# Reading an Interface Swap by Swap: A Nanobody on a DUF2470 Domain

## The target and its site

The target was the DUF2470 domain-containing protein from Gordonia, and the sequence used may be only one domain of it. DUF stands for "domain of unknown function."

Target sequence: MPGHEPNSPFADEVVAGVLAHMNGDHADDSLVICKALGDRPDATAAVMTGFDDRVAIFDVTVPEGVVEMRFDWDRPIKDRTDVRMAVVAMFRDAQARLGITPA

The site lay mostly on helices, with a small contribution from a loop near the end of the chain. It was a mixed surface. Met22, Met85, Val87, Val88 and Phe91 offered greasy patches, Arg80, Arg84 and Arg92 supplied positive charge, and Asp25 and Asp29 supplied negative charge. Pro102 and Ala103 formed the loop edge.

Structures and outcomes alike were computed: a model generated each interface and a score predicted its effect on binding, with nothing measured in the laboratory.

## The starting interface

The binder was a nanobody, a single antibody domain that reaches its target mainly through three loops, CDR1, CDR2 and CDR3. Residues are numbered sequentially along the chain, not by an antibody scheme.

Starting binder: QVQLVESGGGLVQVGGSLRLSCVVSGSIYSLGIMGWYRQAPGKRREMVADIFGPDDPDYAGSVKGRFTISRDNAKKTSYLQMNNVKPEDTGVYYCRLLSYGDYWGQGTQVTVSS

In CDR1, the binder's Leu31 and Ile33 packed against the target's greasy residues. In CDR2, Phe52 packed near His21, Arg84 and Val87, while Asp50, Asp56 and Asp58 formed salt bridges with the target's arginines. In CDR3, Leu98 packed on Met85, Ser99 made a backbone hydrogen bond to Arg92, and Tyr100 lay over Arg92, Gln95, Thr101 and Pro102. This design was the first baseline.

## CDR2 and CDR1 against the helices

Round 1 made one swap in CDR2, Phe52His. Predicted binding was much weaker than the baseline's, so Phe52 stayed. In the baseline, Phe52 packed on the target's His21, Arg84 and Val87, and its backbone hydrogen-bonded to His21. The model found no placement for the histidine that it could trust. A likely reason is that histidine is smaller and more polar than phenylalanine, and so suits a packing role less well.

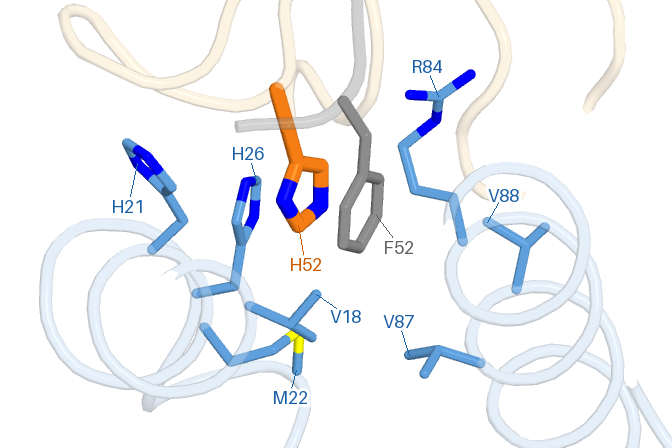
Close-up of Phe52His with target residues including His21, Arg84 and Val87; the old side chain is gray, the new one orange and the target blue. Only one of the repeated predictions is pictured each time, with dashes for its possible hydrogen bonds; some don't hold up in repeat predictions, and the text doesn't count them.

Round 2 made one swap in CDR1, Leu31Val. Predicted binding was improved, and Val31 was carried into the new baseline. Valine kept leucine's packing on the target's Met22, His26, Asp29 and Phe91. The backbone at position 31 kept its hydrogen bond to Asp29 and gained one to His26, and the binder's Tyr100 newly packed on the target's Ile100. The smaller side chain may simply have let the loop sit closer.

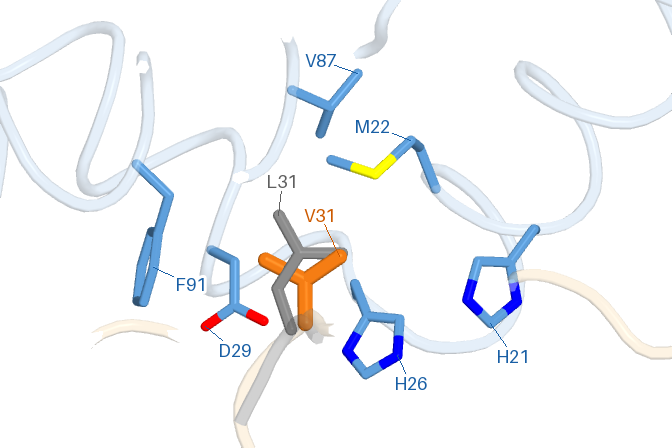
Close-up of Leu31Val with target residues including Met22, His26, Asp29 and Phe91.

## CDR2 beside the arginines

Round 3 combined Gly53Glu and Asp58Pro in CDR2 with Gly101Ala in CDR3. The trio was predicted to weaken binding greatly, and the baseline stood. Asp58 had formed salt bridges with the target's Arg80 and Arg84, which proline, having no charge, could not replace. Gly53 and Gly101 had made only slight contact. The lost charge may have mattered, but the three swaps came together and the blame cannot be divided.

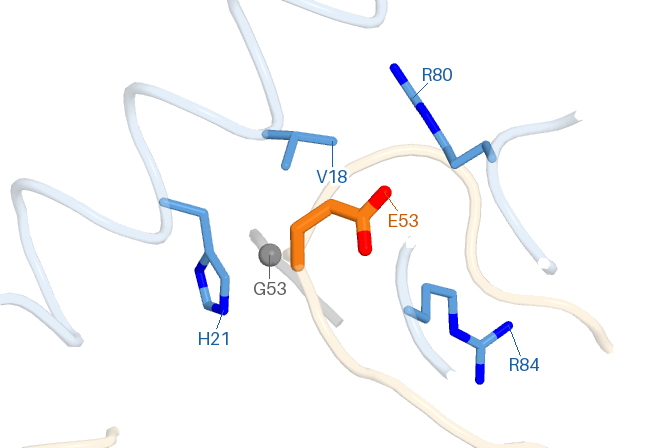
Close-up of Gly53Glu with the target's Val18, His21, Arg80 and Arg84.

Round 4 made one swap in CDR2, Asp56Tyr. By the model, the variant was far less likely to bind, and Asp56 was retained. This aspartate had packed on the target's Arg80 and Arg84 and formed salt bridges with both. Tyrosine is large and carries no negative charge to offer them, which probably explains much of the loss. Its own position was not predicted with confidence.

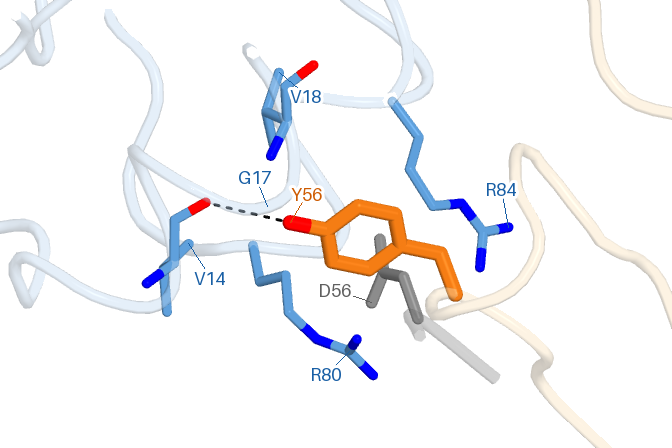
Close-up of Asp56Tyr with target residues including Val18, Arg80 and Arg84.

Round 5 tried Asp56Ala at the same position. Predicted affinity decreased sharply, and the baseline did not change. Alanine is small, so crowding was an unlikely cause here. What it shared with tyrosine was the missing negative charge, and with it the salt bridges to the target's Arg80 and Arg84.

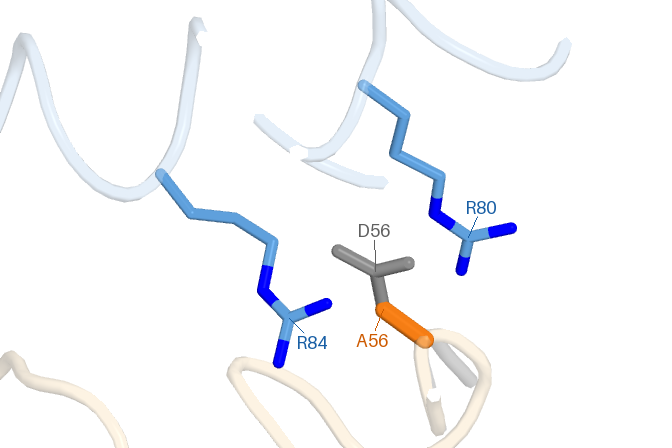
Close-up of Asp56Ala with the target's Arg80 and Arg84.

Round 6 combined Tyr29Ser and Val31Leu in CDR1 with Asp56Tyr in CDR2. Predicted binding was again much weaker, and none of the three was kept. Tyr29 had packed on the target's His26, and Val31 had its packing and two backbone hydrogen bonds. Since Asp56Tyr alone had already been predicted to be very costly, it could account for the result. What the two CDR1 swaps added remained unknown.

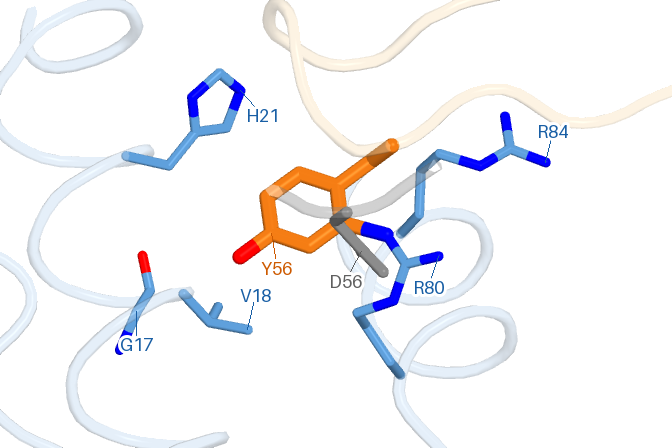
Close-up of Asp56Tyr, from the triple swap, with target residues including Val18, Arg80 and Arg84.

Round 7 combined Asp56Tyr and Asp58Trp in CDR2 with Tyr100Arg in CDR3. Predicted binding was strongly reduced, and the baseline held. Two aspartates facing the target's Arg80 and Arg84 were gone. Tyr100 had packed on Phe91, Arg92, Gln95, Ile100, Thr101 and Pro102, and an arginine there would bring positive charge close to Arg92. The combined change in charge was probably unfavorable, though the round could not weigh one swap against another.

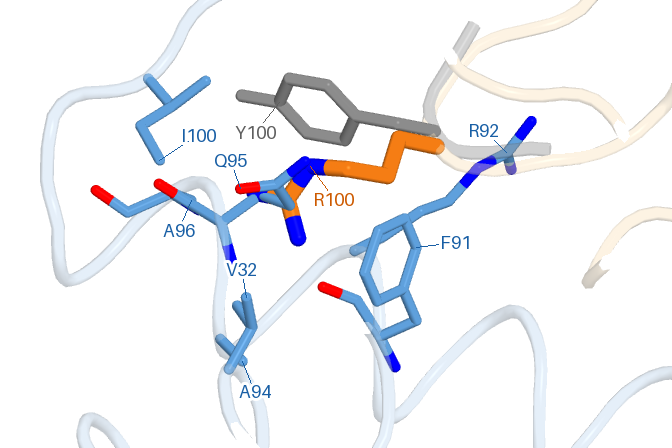
Close-up of Tyr100Arg, laid onto the earlier design's pose, with target residues including Phe91, Arg92, Gln95 and Ile100.

## CDR3, CDR1 and CDR2 by single swaps

Round 8 made one swap in CDR3, Asp102Arg. The variant was predicted to bind much more weakly, so Asp102 remained. In the baseline this aspartate had only a marginal contact with the target's Arg92, so little direct contact was at stake. The likelier problem was the new charge: arginine beside arginine should repel, where aspartate could attract.

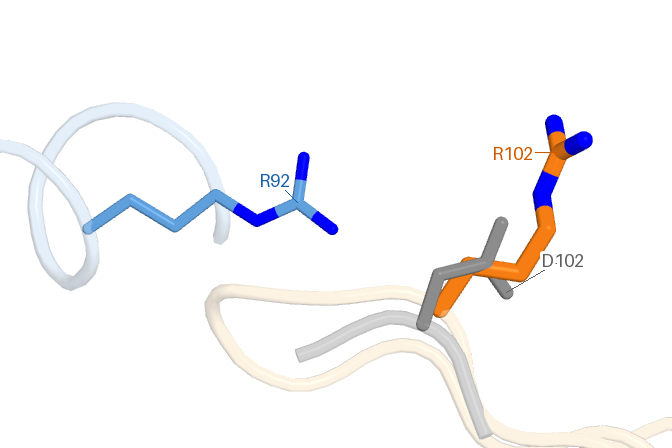
Close-up of Asp102Arg, laid onto the earlier design's pose, with the target's Arg92.

Round 9 returned to CDR1 with Val31Tyr. Predicted affinity fell by a large margin, and Val31 stayed in place. Valine had packed on the target's Met22, His26, Asp29 and Phe91, with backbone hydrogen bonds to His26 and Asp29. Tyrosine is much bulkier, and the model could not place it reliably. Together with the earlier gain from leucine to valine, this suggested that space at position 31 was limited.

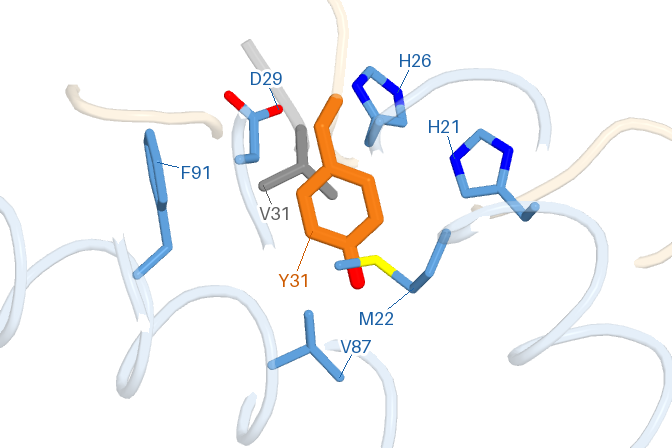
Close-up of Val31Tyr, laid onto the earlier design's pose, with target residues including Met22, His26, Asp29 and Phe91.

Round 10 made the swap Phe52Tyr in CDR2. It was predicted to weaken binding greatly, and the baseline kept its phenylalanine. Tyrosine preserves the aromatic ring and adds a hydroxyl group, yet the contacts with His21, Arg84 and Val87 were no longer confidently predicted. Histidine had also brought polarity to this position, so a plausible reading is that the spot disfavored polar groups.

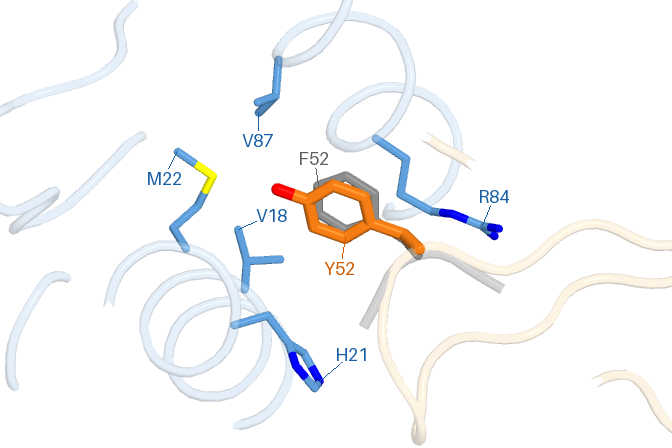
Close-up of Phe52Tyr with target residues including His21, Met22, Arg84 and Val87.

## CDR3 over Arg92

Round 11 made one swap in CDR3, Ser99Gly. Predicted binding was essentially unchanged, and the baseline kept Ser99. The one contact listed for this residue was a hydrogen bond from its backbone to the target's Arg92, and glycine made the same bond. Removing the serine side chain therefore took away no listed contact.

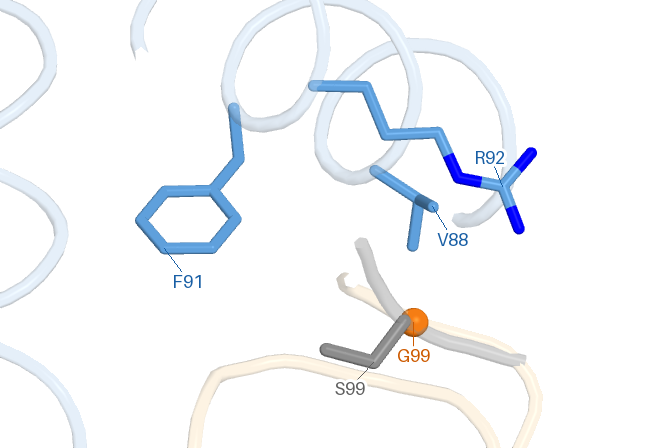
Close-up of Ser99Gly with the target's Val88, Phe91 and Arg92.

Round 12 combined Ile33Leu in CDR1 with Tyr100Lys and Tyr103Phe in CDR3. Predicted binding was weaker, and all three original residues stayed. Ile33 had packed on the target's Arg84, Met85 and Val88, Tyr100 had its broad contacts, and Tyr103 had only brushed Pro102 and Ala103. Lysine gave up an aromatic ring and put positive charge near Arg92, a plausible source of the loss, but the round did not isolate it.

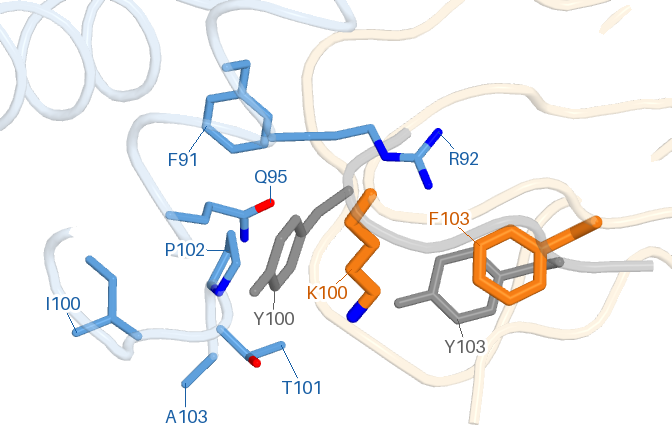
Close-up of Tyr100Lys and Tyr103Phe with target residues including Phe91, Arg92, Gln95 and Pro102.

Round 13 combined Ile33Val in CDR1, Asp56Gly in CDR2 and Tyr100Arg in CDR3. By the model, this variant was far less likely to bind, and the baseline remained. Glycine removed the charge that had paired with the target's Arg80 and Arg84. Every swap away from Asp56 so far had come with a large predicted loss, so this one was a reasonable suspect, though the other two may have contributed.

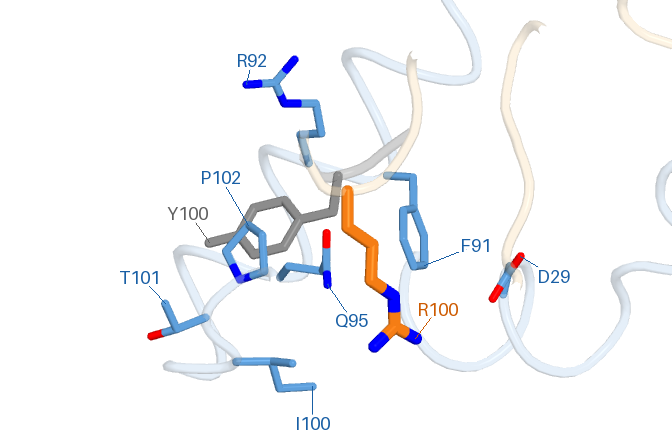
Close-up of Tyr100Arg, from the triple swap, with target residues including Phe91, Arg92, Gln95 and Pro102.

## Position 56 with its charge kept

Round 14 made one swap in CDR2, Asp56Glu. Predicted binding was reduced, and aspartate was kept. Glutamate has the same charge, but the salt bridges to the target's Arg80 and Arg84 were absent. Instead, its side chain packed on Val18 and hydrogen-bonded to that residue's backbone, while the binder's own backbone at position 56 hydrogen-bonded to Arg80. The longer side chain probably did not fit the same pairing, so charge alone was not enough.

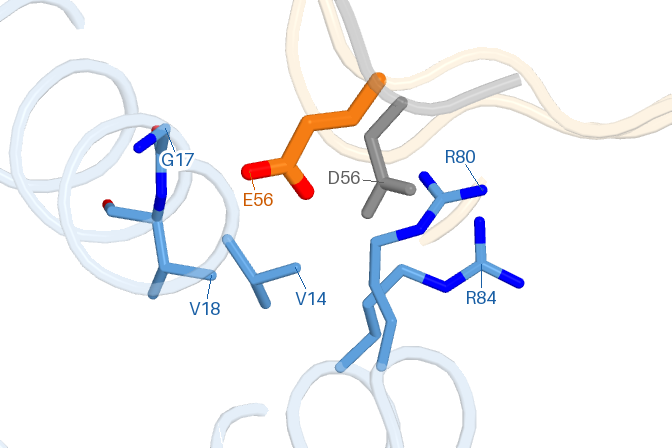
Close-up of Asp56Glu with target residues including Val18, Arg80 and Arg84.

## The center of CDR1

Round 15 made one swap in CDR1, Gly32Trp. Predicted binding was stronger, and Trp32 joined the baseline. Glycine had hardly met the target, whereas tryptophan packed on Met22, His26, Asp29, Val87, Val88 and Phe91. Elsewhere, the binder's Ser30 gained a hydrogen bond to Asp29, Gly101 gained a backbone hydrogen bond to Arg92, and Asp102 gained a salt bridge with Arg92. Val31 lost its packing on Met22 and His26 and its backbone bond to His26. The large aromatic surface probably more than paid for those losses.

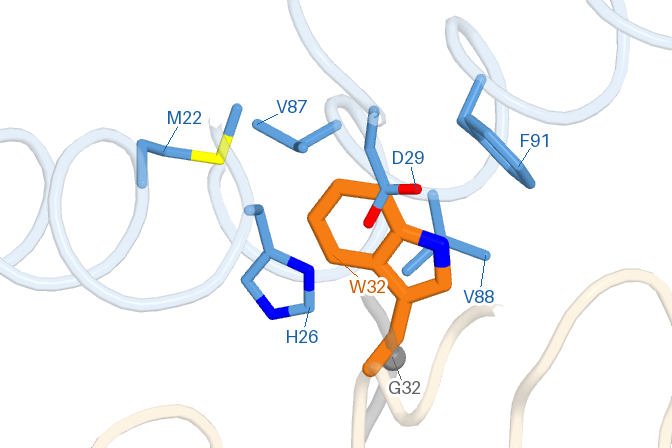
Close-up of Gly32Trp with the target's Met22, His26, Asp29, Val87, Val88 and Phe91.

Round 16 combined Tyr29Phe and Val31Asn in CDR1 with Gly101Ala in CDR3. Predicted affinity increased, and all three swaps entered the baseline. The contacts did not readily explain why. Phe29 lost tyrosine's packing on the target's Pro102 and Ala103, Asn31 touched His26 as lightly as valine had, and Ala101 kept the backbone hydrogen bond to Arg92. The one listed gain was the binder's Tyr100 packing on Phe91. No single swap could be credited.

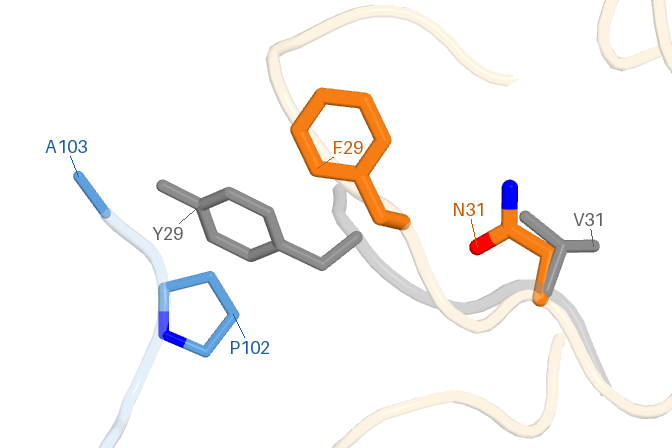
Close-up of Tyr29Phe and Val31Asn with the target's Pro102 and Ala103.

## Acidic and polar positions in CDR2 and CDR3

Round 17 combined Asp56Ser in CDR2 with Ser99Glu and Asp102Glu in CDR3. The set was predicted to weaken binding greatly, and the baseline was left as it was. By this stage Asp56 paired with the target's Arg80 alone, and Asp102 with Arg92. Serine is uncharged and could not keep the first salt bridge, which fitted the earlier results at position 56. The effects of the two glutamates could not be separated from it.

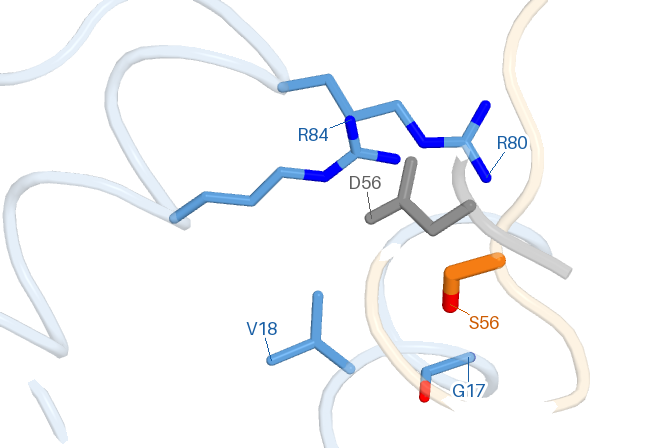
Close-up of Asp56Ser with the target's Gly17, Val18, Arg80 and Arg84.

## The final design

The best design was the baseline left by round 16, carrying Tyr29Phe, Leu31Asn, Gly32Trp and Gly101Ala relative to the start. Its predicted binding was far stronger than the starting design's, and its interface was modelled with confidence.

Final binder: QVQLVESGGGLVQVGGSLRLSCVVSGSIFSNWIMGWYRQAPGKRREMVADIFGPDDPDYAGSVKGRFTISRDNAKKTSYLQMNNVKPEDTGVYYCRLLSYADYWGQGTQVTVSS

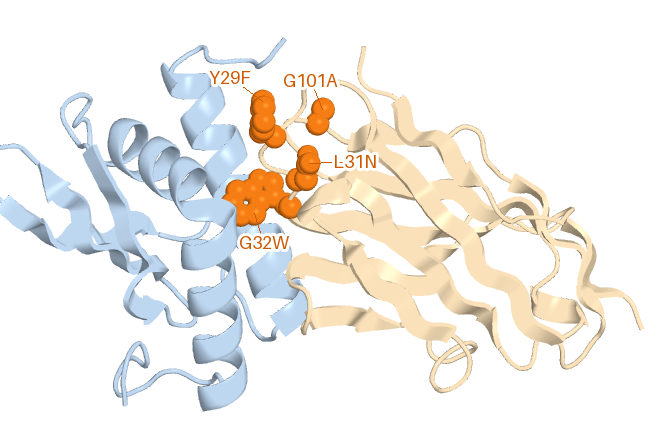
The whole final complex, with the target in pale blue, the binder in pale orange and the side chains that differ from the start as orange spheres.

## What this target wants from a binder

The predictions favored a greasy, aromatic center flanked by well-placed negative charge.

At position 32, a large aromatic was favored: tryptophan reached the target's Met22, Val87, Val88 and Phe91, and its gain came from a single swap. At position 52, phenylalanine was favored, and both more polar rings, histidine and tyrosine, brought large predicted losses.

At position 56, the predictions favored aspartate specifically. Tyrosine and alanine each failed badly alone, glutamate lost less, and glycine and serine appeared only in losing combinations. Asp102 was also worth keeping opposite Arg92. Arginine there was strongly disfavored, while glutamate was never tested alone.

Position 31 favored valine over leucine and disfavored tyrosine while glycine was its neighbor. Asparagine arrived later, beside Trp32 and with other swaps, so its own value was unclear. At position 100, tyrosine was the safer choice, since lysine and arginine appeared only in losing combinations. Position 99 tolerated glycine because its contact came from the backbone.

Some questions stayed open. Gly101Ala appeared in one losing set and one winning set, and changes at Ile33, Gly53 and Asp58 were never tested alone. The predictions advised against adding positive charge near Arg92, removing Asp56, or placing polar groups at position 52.